# Reading a nanobody's interface with ParE

The target was ParE, a plasmid stabilization system protein from Parabacteroides: MNNGYNIEWSDQATLDFEEIVQFLFNIWGETIVRKFVRSVDNELIRISTFPYAFPASSLKTGIRRCVLSKFNTIYYQVKDQTIYIVTIHDNRSNPELLKKKL

The starting binder was a 117-residue nanobody: QVQLVESGGGLVQPGGSLRLSCAASRSLSSFSYAGWYRQAPGKERESVASHVGLSFISYADSVKGRFTISRDNAKNTVYLQMNSLKPEDTAVYYCTTINMLSRRDSWGQGTQVTVSS

This is the structural model for those sequences.
Amino acid sequence: MNNGYNIEWSDQATLDFEEIVQFLFNIWGETIVRKFVRSVDNELIRISTFPYAFPASSLKTGIRRCVLSKFNTIYYQVKDQTIYIVTIHDNRSNPELLKKKL
Amino acid sequence: QVQLVESGGGLVQPGGSLRLSCAASRSLSSFSYAGWYRQAPGKERESVASHVGLSFISYADSVKGRFTISRDNAKNTVYLQMNSLKPEDTAVYYCTTINMLSRRDSWGQGTQVTVSS
């Protein structure tokens, strides 16, 4: 249930999503891509329902994180009635890259 | 629940064209995935075209260069333009979507495409 929160995607998060989709499609194919899309949609529903229930990130004030899987974490902000998706980060990548995206 | 209704199928000669439409009962603006599958008699359902996120599009090798998937979010409709049709394209074509408001993948009832001389 969406409690009136809108979801907006940053340019970075859009690029991240498309990069992950491209990778998954090339390696694992359509079935895995559909599973990934479903998991993102499910977690966005949870974020929009309970926007403050997920941990704050220590890397930047106002940023919260939602672990999507052991490979990816969604970083977002709550601005008024909008949930702003900042990045979908690869948990195995260099932590300094994450700091630059936030 | 999102309901999907396909239309635009029919009988066409080899080399002809058809445009399939898939009308969605809810807004497409939050769709993360839309796709077309087909199933010929005695065969397994196979992916034909996929549109993921804003710009990722993929096609089965057998239709690449001949088929084009597109979306019109204002009309809540997904399209499949099929050109240079061949007898092997004969199948029931299904539309499928994933969006935030659906707890399951949504599938249409299908539309028959028959390519025969």
């Amino acid at each position: 249930m969406n409690n009136g929160y809108n979801i907006e995607w940053s340019d970075q998060a859009t690029l991240d999503f498309e990069e992950i989709v491209q990778f998954l499609f090339n390696i694992w194919g359509e079935t895995i891509v559909r599973k990934f899309v479903r998991s993102v949609d499910n977690e966005l529903i949870r974020i929009s329902t309970f926007p403050y229930a997920f941990p704050a990130s220590s890397l930047k004030t106002g940023i919260r994180r939602c672990v999507l899987s052991k490979f990816n974490t969604i970083y977002y902000q709550v601005k008024d009635q909008t949930i702003y998706i900042v990045t979908i980060h690869d948990n195995r990548s260099n932590p300094e890259l994450l700091k630059k995206k936030l | 629940q999102v309901q999907l209704v396909e239309s635009g199928g029919g009988l066409v000669q080899p080399g002809g064209s058809l445009r399939l439409s898939c009308a969605a009962s809810r807004s497409l603006s939050s769709f993360s995935y839309a796709g077309w599958y087909r199933q010929a008699p005695g065969k397994e359902r196979e992916s034909v075209a996929s549109h993921v996120g804003l710009s990722f599009i993929s096609y089965a090798d057998s239709v690449k260069g001949r088929f084009t998937i597109s979306r019109d979010n204002a009309k809540n409709t997904v399209y499949l333009q099929m050109n240079s049709l061949k007898p092997e394209d004969t199948a029931v074509y299904y539309c499928t979507t994933i969006n935030m408001l659906s707890r399951r993948d949504s599938w249409g009832q299908g539309t028959q495409v028959t390519v025969s001389s």

The site lay mostly on ParE's helices, where a hydrophobic patch of Phe17, Val21 and Phe25 sat among charged residues, including Glu18, Glu30, Arg34, Arg38 and Asp41. The nanobody met it with all three CDR loops and part of its framework. Numbering here is sequential along each chain and follows no antibody scheme.

Every structure and binding effect below was inferred by computation, and none was measured. Each step made replacements in the parent, the best design up to that point, and only improvements were carried forward.

## CDR1 and CDR2 against the helices

The first step put lysine in place of the binder's Tyr33, which hydrogen-bonded to ParE's Glu30 and lay against Glu30 and Arg34. Compared with the parent, this produced looser predicted binding. No reliable pose emerged. Lysine might have paired with the glutamate, but it lacked the ring and was possibly repelled by the arginine.

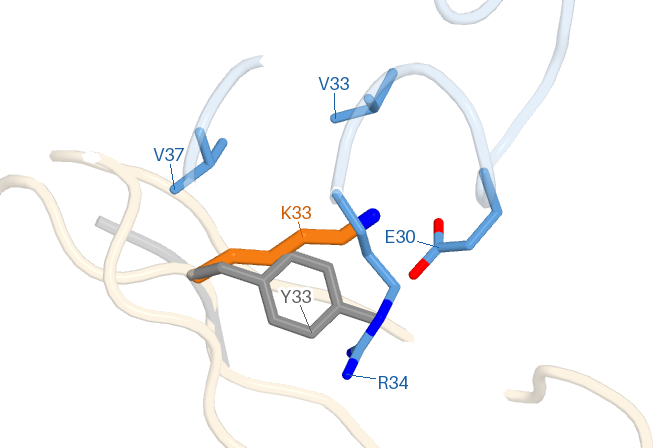
Lysine in place of Tyr33, overlaid on the parent's pose near ParE's Glu30 and Arg34, with the old side chain gray, the new one orange and target residues blue. These views use one predicted model apiece and draw its polar contacts as dashes; only those that persist from model to model count as bonds in the text.

Next came isoleucine in place of Phe31, which had no steady partner, and alanine in place of Ser58, which touched ParE's Phe25. The pair was predicted to benefit binding and entered the parent. Ile31 nestled against the target's Trp9, Phe17 and Val40, while Ala58 stayed on Phe25. Better hydrophobic packing was a plausible cause, though neither replacement could be credited alone.

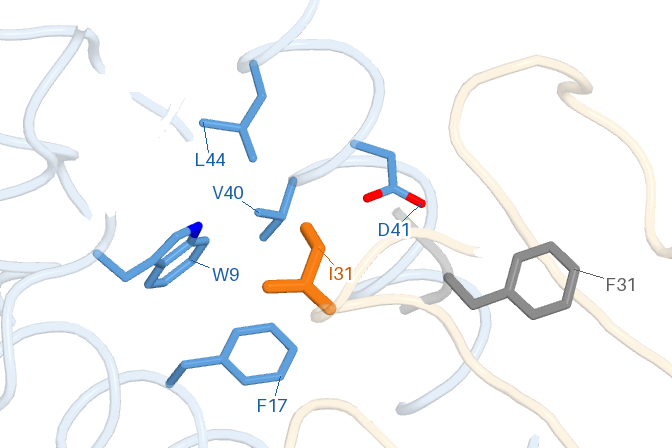
Isoleucine in place of Phe31 near ParE's Trp9, Phe17 and Val40, with the old binder overlaid on the new pose.

Glycine then went in place of Ser55, whose backbone and side chain both hydrogen-bonded to ParE's Glu18. This variant's computed binding was weaker than the parent's. Gly55 only grazed Glu18, and the binder's Met100 lost contact with the target's Leu44. The missing hydroxyl, a good partner for a carboxylate, probably mattered.

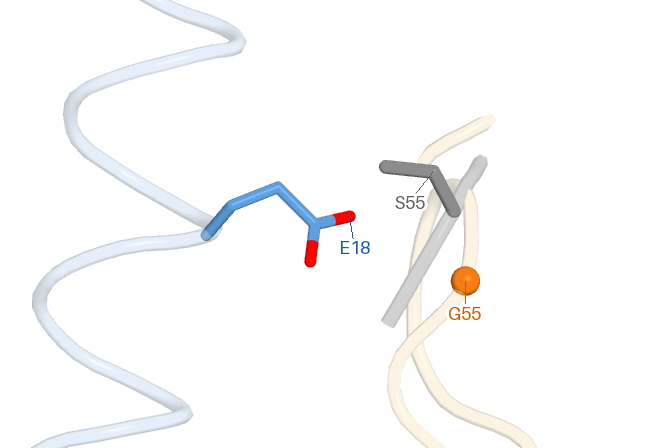
Glycine in place of Ser55, beside ParE's Glu18.

The binder's Phe56 rested on ParE's Val21, Gln22 and Phe25. Glutamine in its place disfavored binding in the prediction. The complex could not be modelled with confidence, but a polar amide was likely a poor substitute for a ring on this greasy surface.

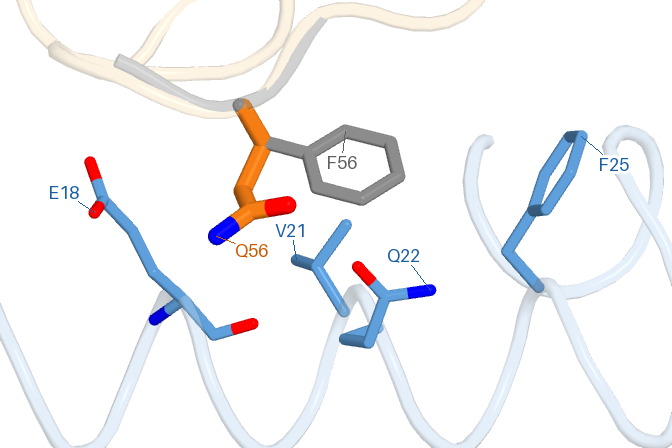
Glutamine in place of Phe56, overlaid on the parent's pose near ParE's Val21, Gln22 and Phe25.

Another step combined valine in place of Ile31, which touched ParE's Trp9, Phe17 and Val40, with glycine in place of Ser55, the partner of ParE's Glu18. With both applied, expected binding was greatly reduced. No dependable pose remained to explain why the pair fared worse than the glycine alone.

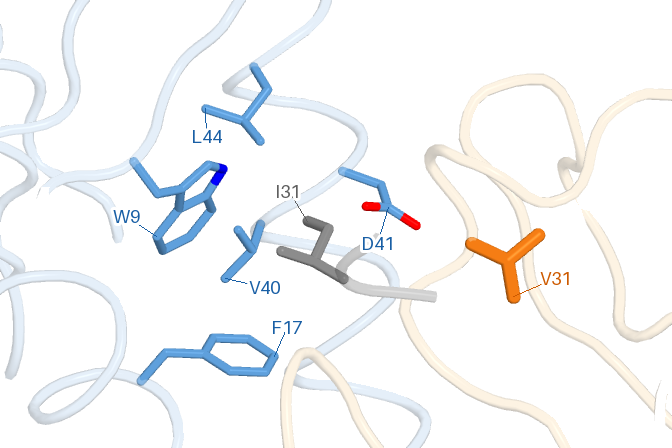
Valine in place of Ile31, overlaid on the parent's pose near ParE's Trp9, Phe17 and Val40.

## CDR3 and its surroundings

The binder's Asp105 formed salt bridges with ParE's Arg34 and Arg38. Glycine in its place produced far looser predicted binding than the parent's. The pose became uncertain, probably because the arginines had lost their countercharge.

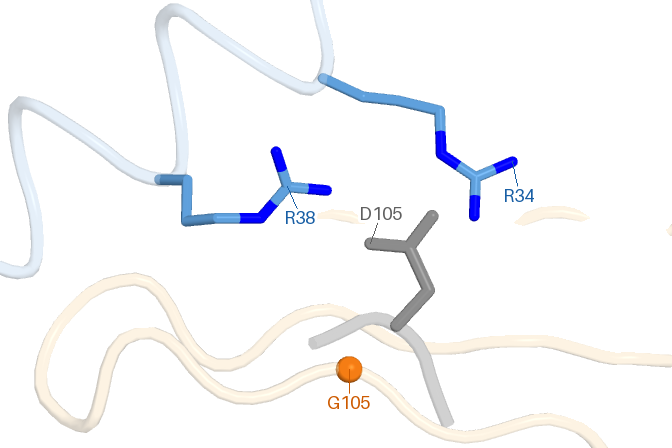
Glycine in place of Asp105, overlaid on the parent's pose near ParE's Arg34 and Arg38.

Lysine in place of Asn99 came with asparagine in place of Arg103. The old residues had only brushed ParE's Asp41 and Arg38, respectively. The pair was predicted to be neutral for binding. Lys99 found no steady partner, and Asn103 still skimmed Arg38. The binder's Ser32 and Leu101 gained hydrogen bonds to the target's Asp41 and Asn42, perhaps offsetting packing lost by the binder's Ile31, Ile98 and Met100.

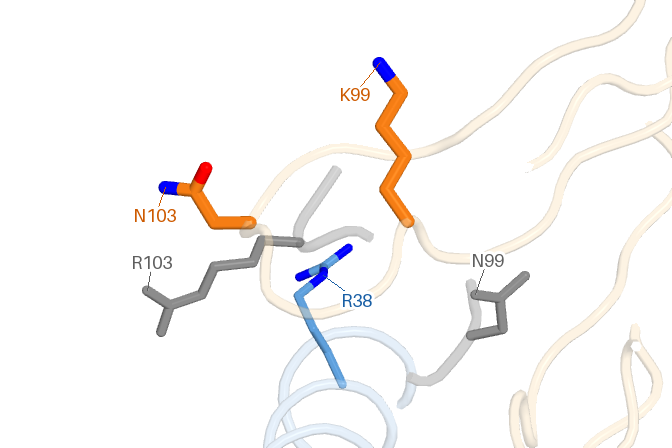
Asparagine in place of Arg103 and lysine in place of Asn99, with ParE's Arg38 and the old binder overlaid on the new pose.

The following step put phenylalanine in place of Ile31, on ParE's Trp9, Phe17 and Val40, and glutamine in place of Met100, on ParE's Met1, Asp41, Leu44 and Ile45. Modelled binding was on par with the parent's. Phe31 now met the target's Trp9, Thr14 and Phe17, while Gln100 kept only Ile45. Either both positions were tolerant or their effects cancelled.

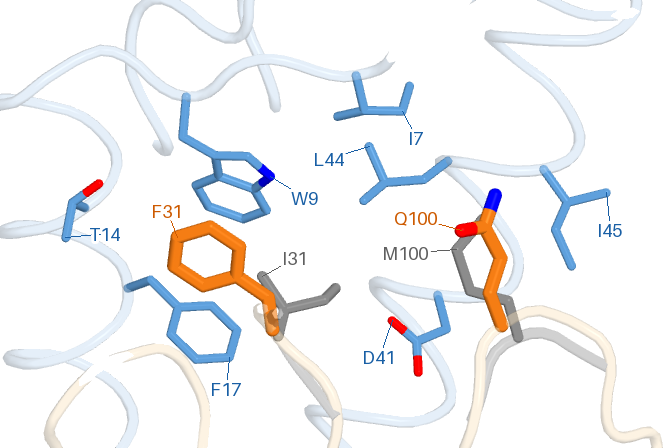
Phenylalanine in place of Ile31 and glutamine in place of Met100, near ParE's Trp9, Thr14, Phe17 and Ile45.

## CDR2 around ParE's Phe17 and Glu18

Glutamate was tried in place of Val52, which sat against ParE's Phe17, Val21 and Val33. Applied to the parent, it strongly disfavored computed binding. No convincing pose was found, and the likely reason was the cost of burying a charge among hydrophobic side chains.

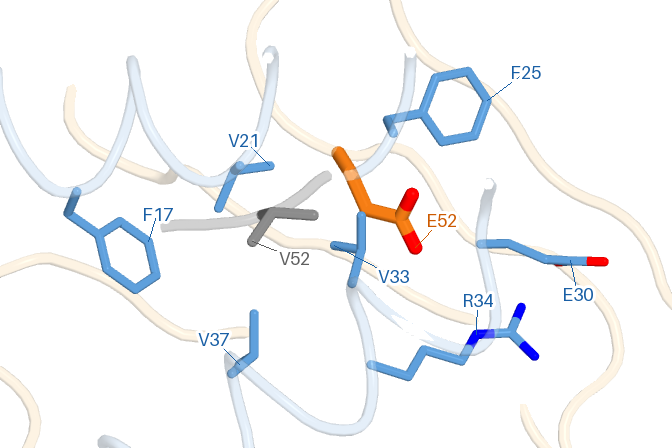
Glutamate in place of Val52, near ParE's Phe17, Val21 and Val33.

Tryptophan went in place of Ser55, the hydrogen-bonding partner of ParE's Glu18. With it applied, predicted binding was reduced. Trp55 leaned on Glu18 and kept the backbone bond, and the binder's Phe56 added another, but the side-chain bond was gone. The binder also lost Ser47's hydrogen bond to ParE's Glu30 and Met100's contact with ParE's Asp41. As with glycine, the result suggested that the hydroxyl was valuable.

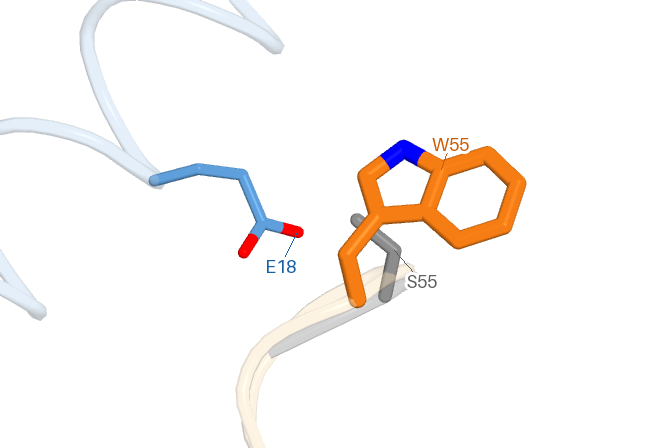
Tryptophan in place of Ser55, beside ParE's Glu18.

## The loops along ParE's helical face

The binder's Leu101, in CDR3, made no lasting contact with the target. Glycine in its place produced tighter predicted binding and joined the parent. The backbone of Gly101 hydrogen-bonded to ParE's Asp41, so shedding the leucine may have let the loop settle closer.

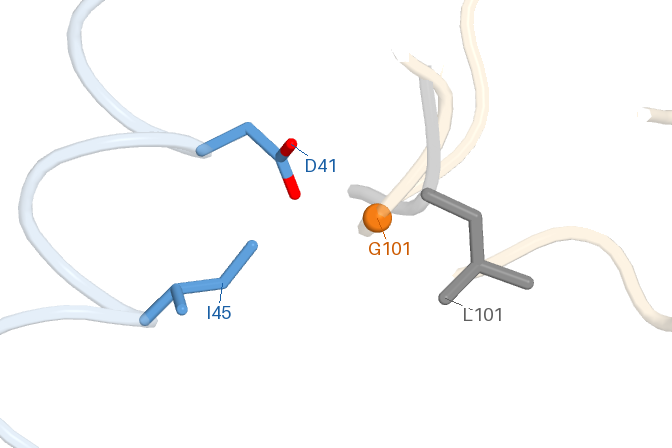
Glycine in place of Leu101, near ParE's Asp41 and Ile45.

Proline in place of Val52, which now touched ParE's Phe17 and Val21, was predicted to be highly detrimental to binding. The nanobody could not be placed reliably. Although proline is nonpolar, it restricts the backbone and removes an amide hydrogen, which may have distorted CDR2.

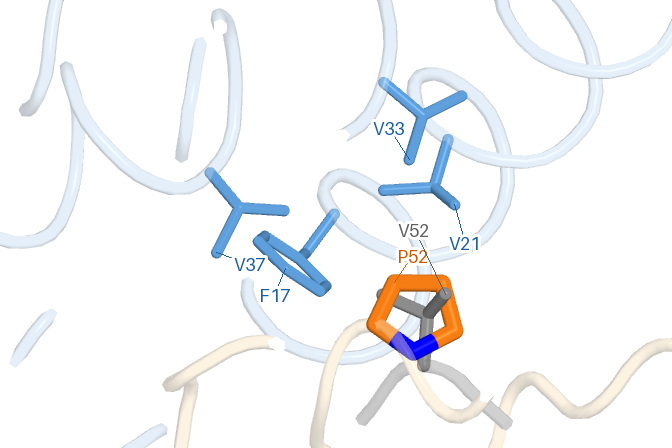
Proline in place of Val52, near ParE's Phe17 and Val21.

One step put phenylalanine in place of Tyr33, glycine in place of Ser50 and isoleucine in place of Ala58. Tyr33 had hydrogen-bonded to ParE's Glu30 and Arg34 and touched its Val37, Ser50 had bonded to the same glutamate, and Ala58 had rested on ParE's Phe25. This variant's computed binding was far weaker than the parent's, with no trustworthy pose. Removing the hydroxyls around Glu30 was a likely cause, though the replacements were not separated.

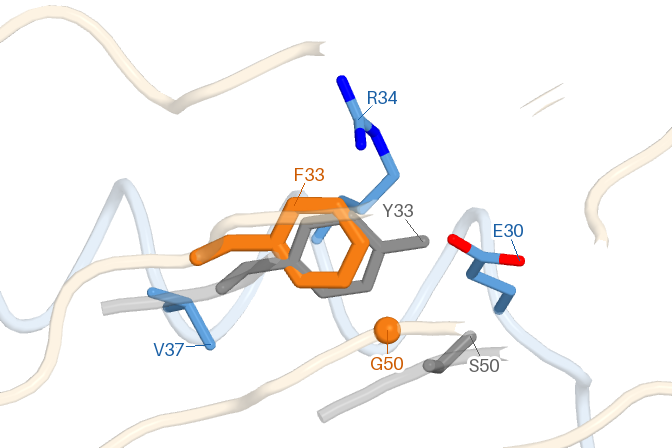
Phenylalanine in place of Tyr33 and glycine in place of Ser50, near ParE's Glu30, Arg34 and Val37.

Glycine in place of Ile31, then lying against ParE's Trp9 and Phe17, was binding-neutral in the prediction. Gly31 hardly reached those rings, but the binder's Ser47, Met100 and Arg103 gained packing against the target's Glu30, Val40 and Ile45, respectively. Those gains may have compensated. The parent kept isoleucine.

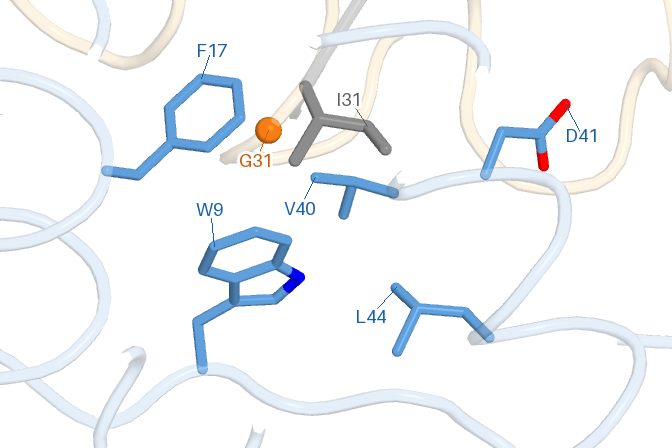
Glycine in place of Ile31, near ParE's Trp9 and Phe17.

## Around ParE's Asp41 and Glu18

Glycine went in place of Arg103, which by then had no steady target contact. With it applied, expected binding was enhanced, and the variant became the parent. Gly103 made a backbone hydrogen bond to ParE's Asp41, which the binder's Ile98 now touched too. The binder's Thr96 gained packing against ParE's Arg34, while framework contacts with ParE's Glu30 shifted. Again, trimming an idle side chain seemed to help the backbone approach.

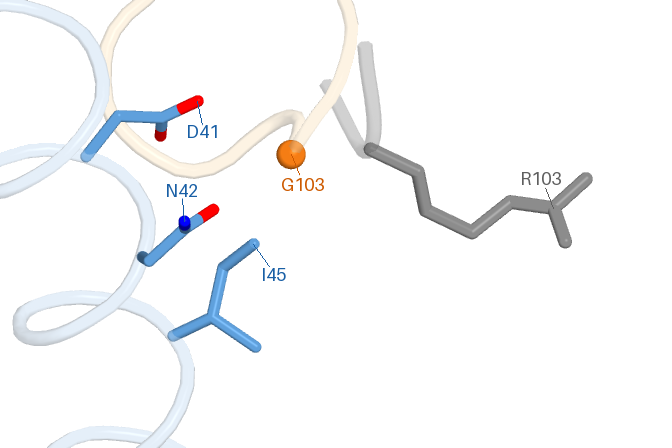
Glycine in place of Arg103 near ParE's Asp41, Asn42 and Ile45, with the old binder overlaid on the new pose.

Proline in place of Leu54 was paired with asparagine in place of Asp105. Leu54 had touched ParE's Thr14 and bonded through its backbone to Glu18, while Asp105 had bridged ParE's Arg34 and Arg38. The pair produced looser modelled binding than the parent's. Pro54 touched both of leucine's partners without the backbone bond, and Asn105 made only a hydrogen bond to Arg34. Either the lost amide hydrogen or the lost charge could have been responsible.

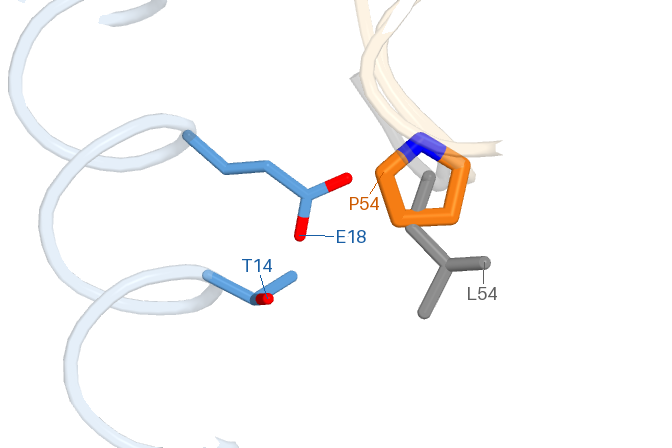
Proline in place of Leu54, near ParE's Thr14 and Glu18.

Serine in place of Leu54 came with isoleucine in place of Ala58 and asparagine in place of Gly101. On ParE, the leucine had contacted Thr14 and Glu18, the alanine Phe25, and the glycine Asp41. Together the replacements were predicted to benefit binding, and they were kept. Ser54 hydrogen-bonded to Glu18, Ile58 reached the target's Glu30 as well as Phe25, and Asn101 preserved the backbone bond to Asp41. The binder's Tyr37 also took over from Thr96 at ParE's Arg34. The added hydroxyl and broader packing may both have helped, but neither was isolated.

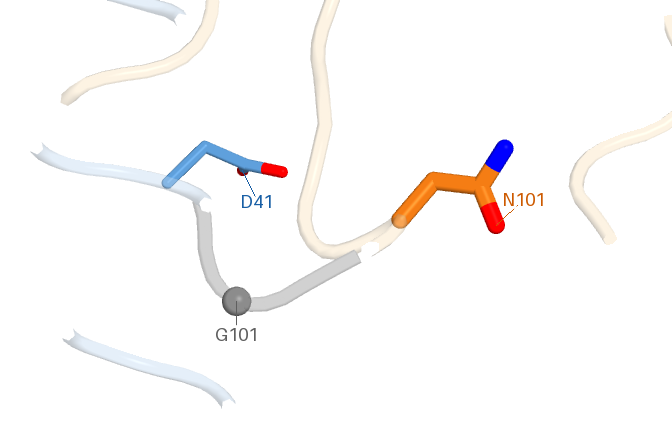
Asparagine in place of Gly101 beside ParE's Asp41, with the old binder overlaid on the new pose.

## The whole interface

That design was the best overall, with far stronger predicted binding than the start. It carried Ile31, Ser54, Ile58, Asn101 and Gly103: QVQLVESGGGLVQPGGSLRLSCAASRSLSSISYAGWYRQAPGKERESVASHVGSSFIIYADSVKGRFTISRDNAKNTVYLQMNSLKPEDTAVYYCTTINMNSGRDSWGQGTQVTVSS

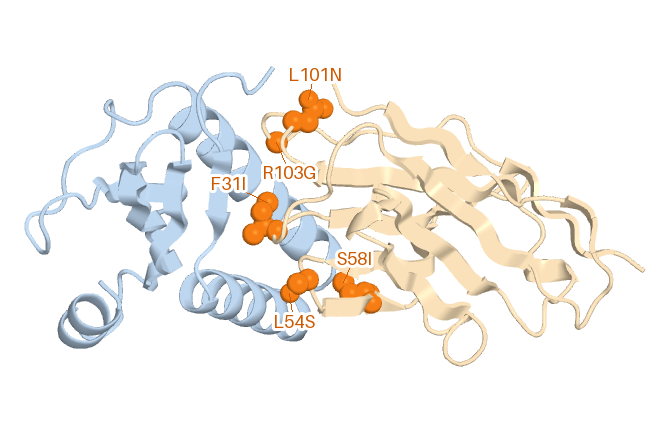
The final complex, with ParE pale blue, the nanobody pale orange and the side chains that differ from the start as orange spheres.

The predictions favored a binder that covered ParE's hydrophobic patch with a compact nonpolar residue at position 52 and an aromatic ring at 56. Around that patch, they favored serine at 55 for the target's Glu18, a negative charge at 105 for its Arg34 and Arg38, and tyrosine at 33, probably with serine at 50, for its Glu30. Smaller residues at binder positions 101 and 103 appeared to let the CDR3 backbone reach ParE's Asp41, while position 31 could accept very different sizes.

The binder changes to avoid, by these predictions, were glutamate or proline at 52, a polar substitute for the ring at 56, and removal of the hydroxyls and carboxylate that paired with ParE's charged residues.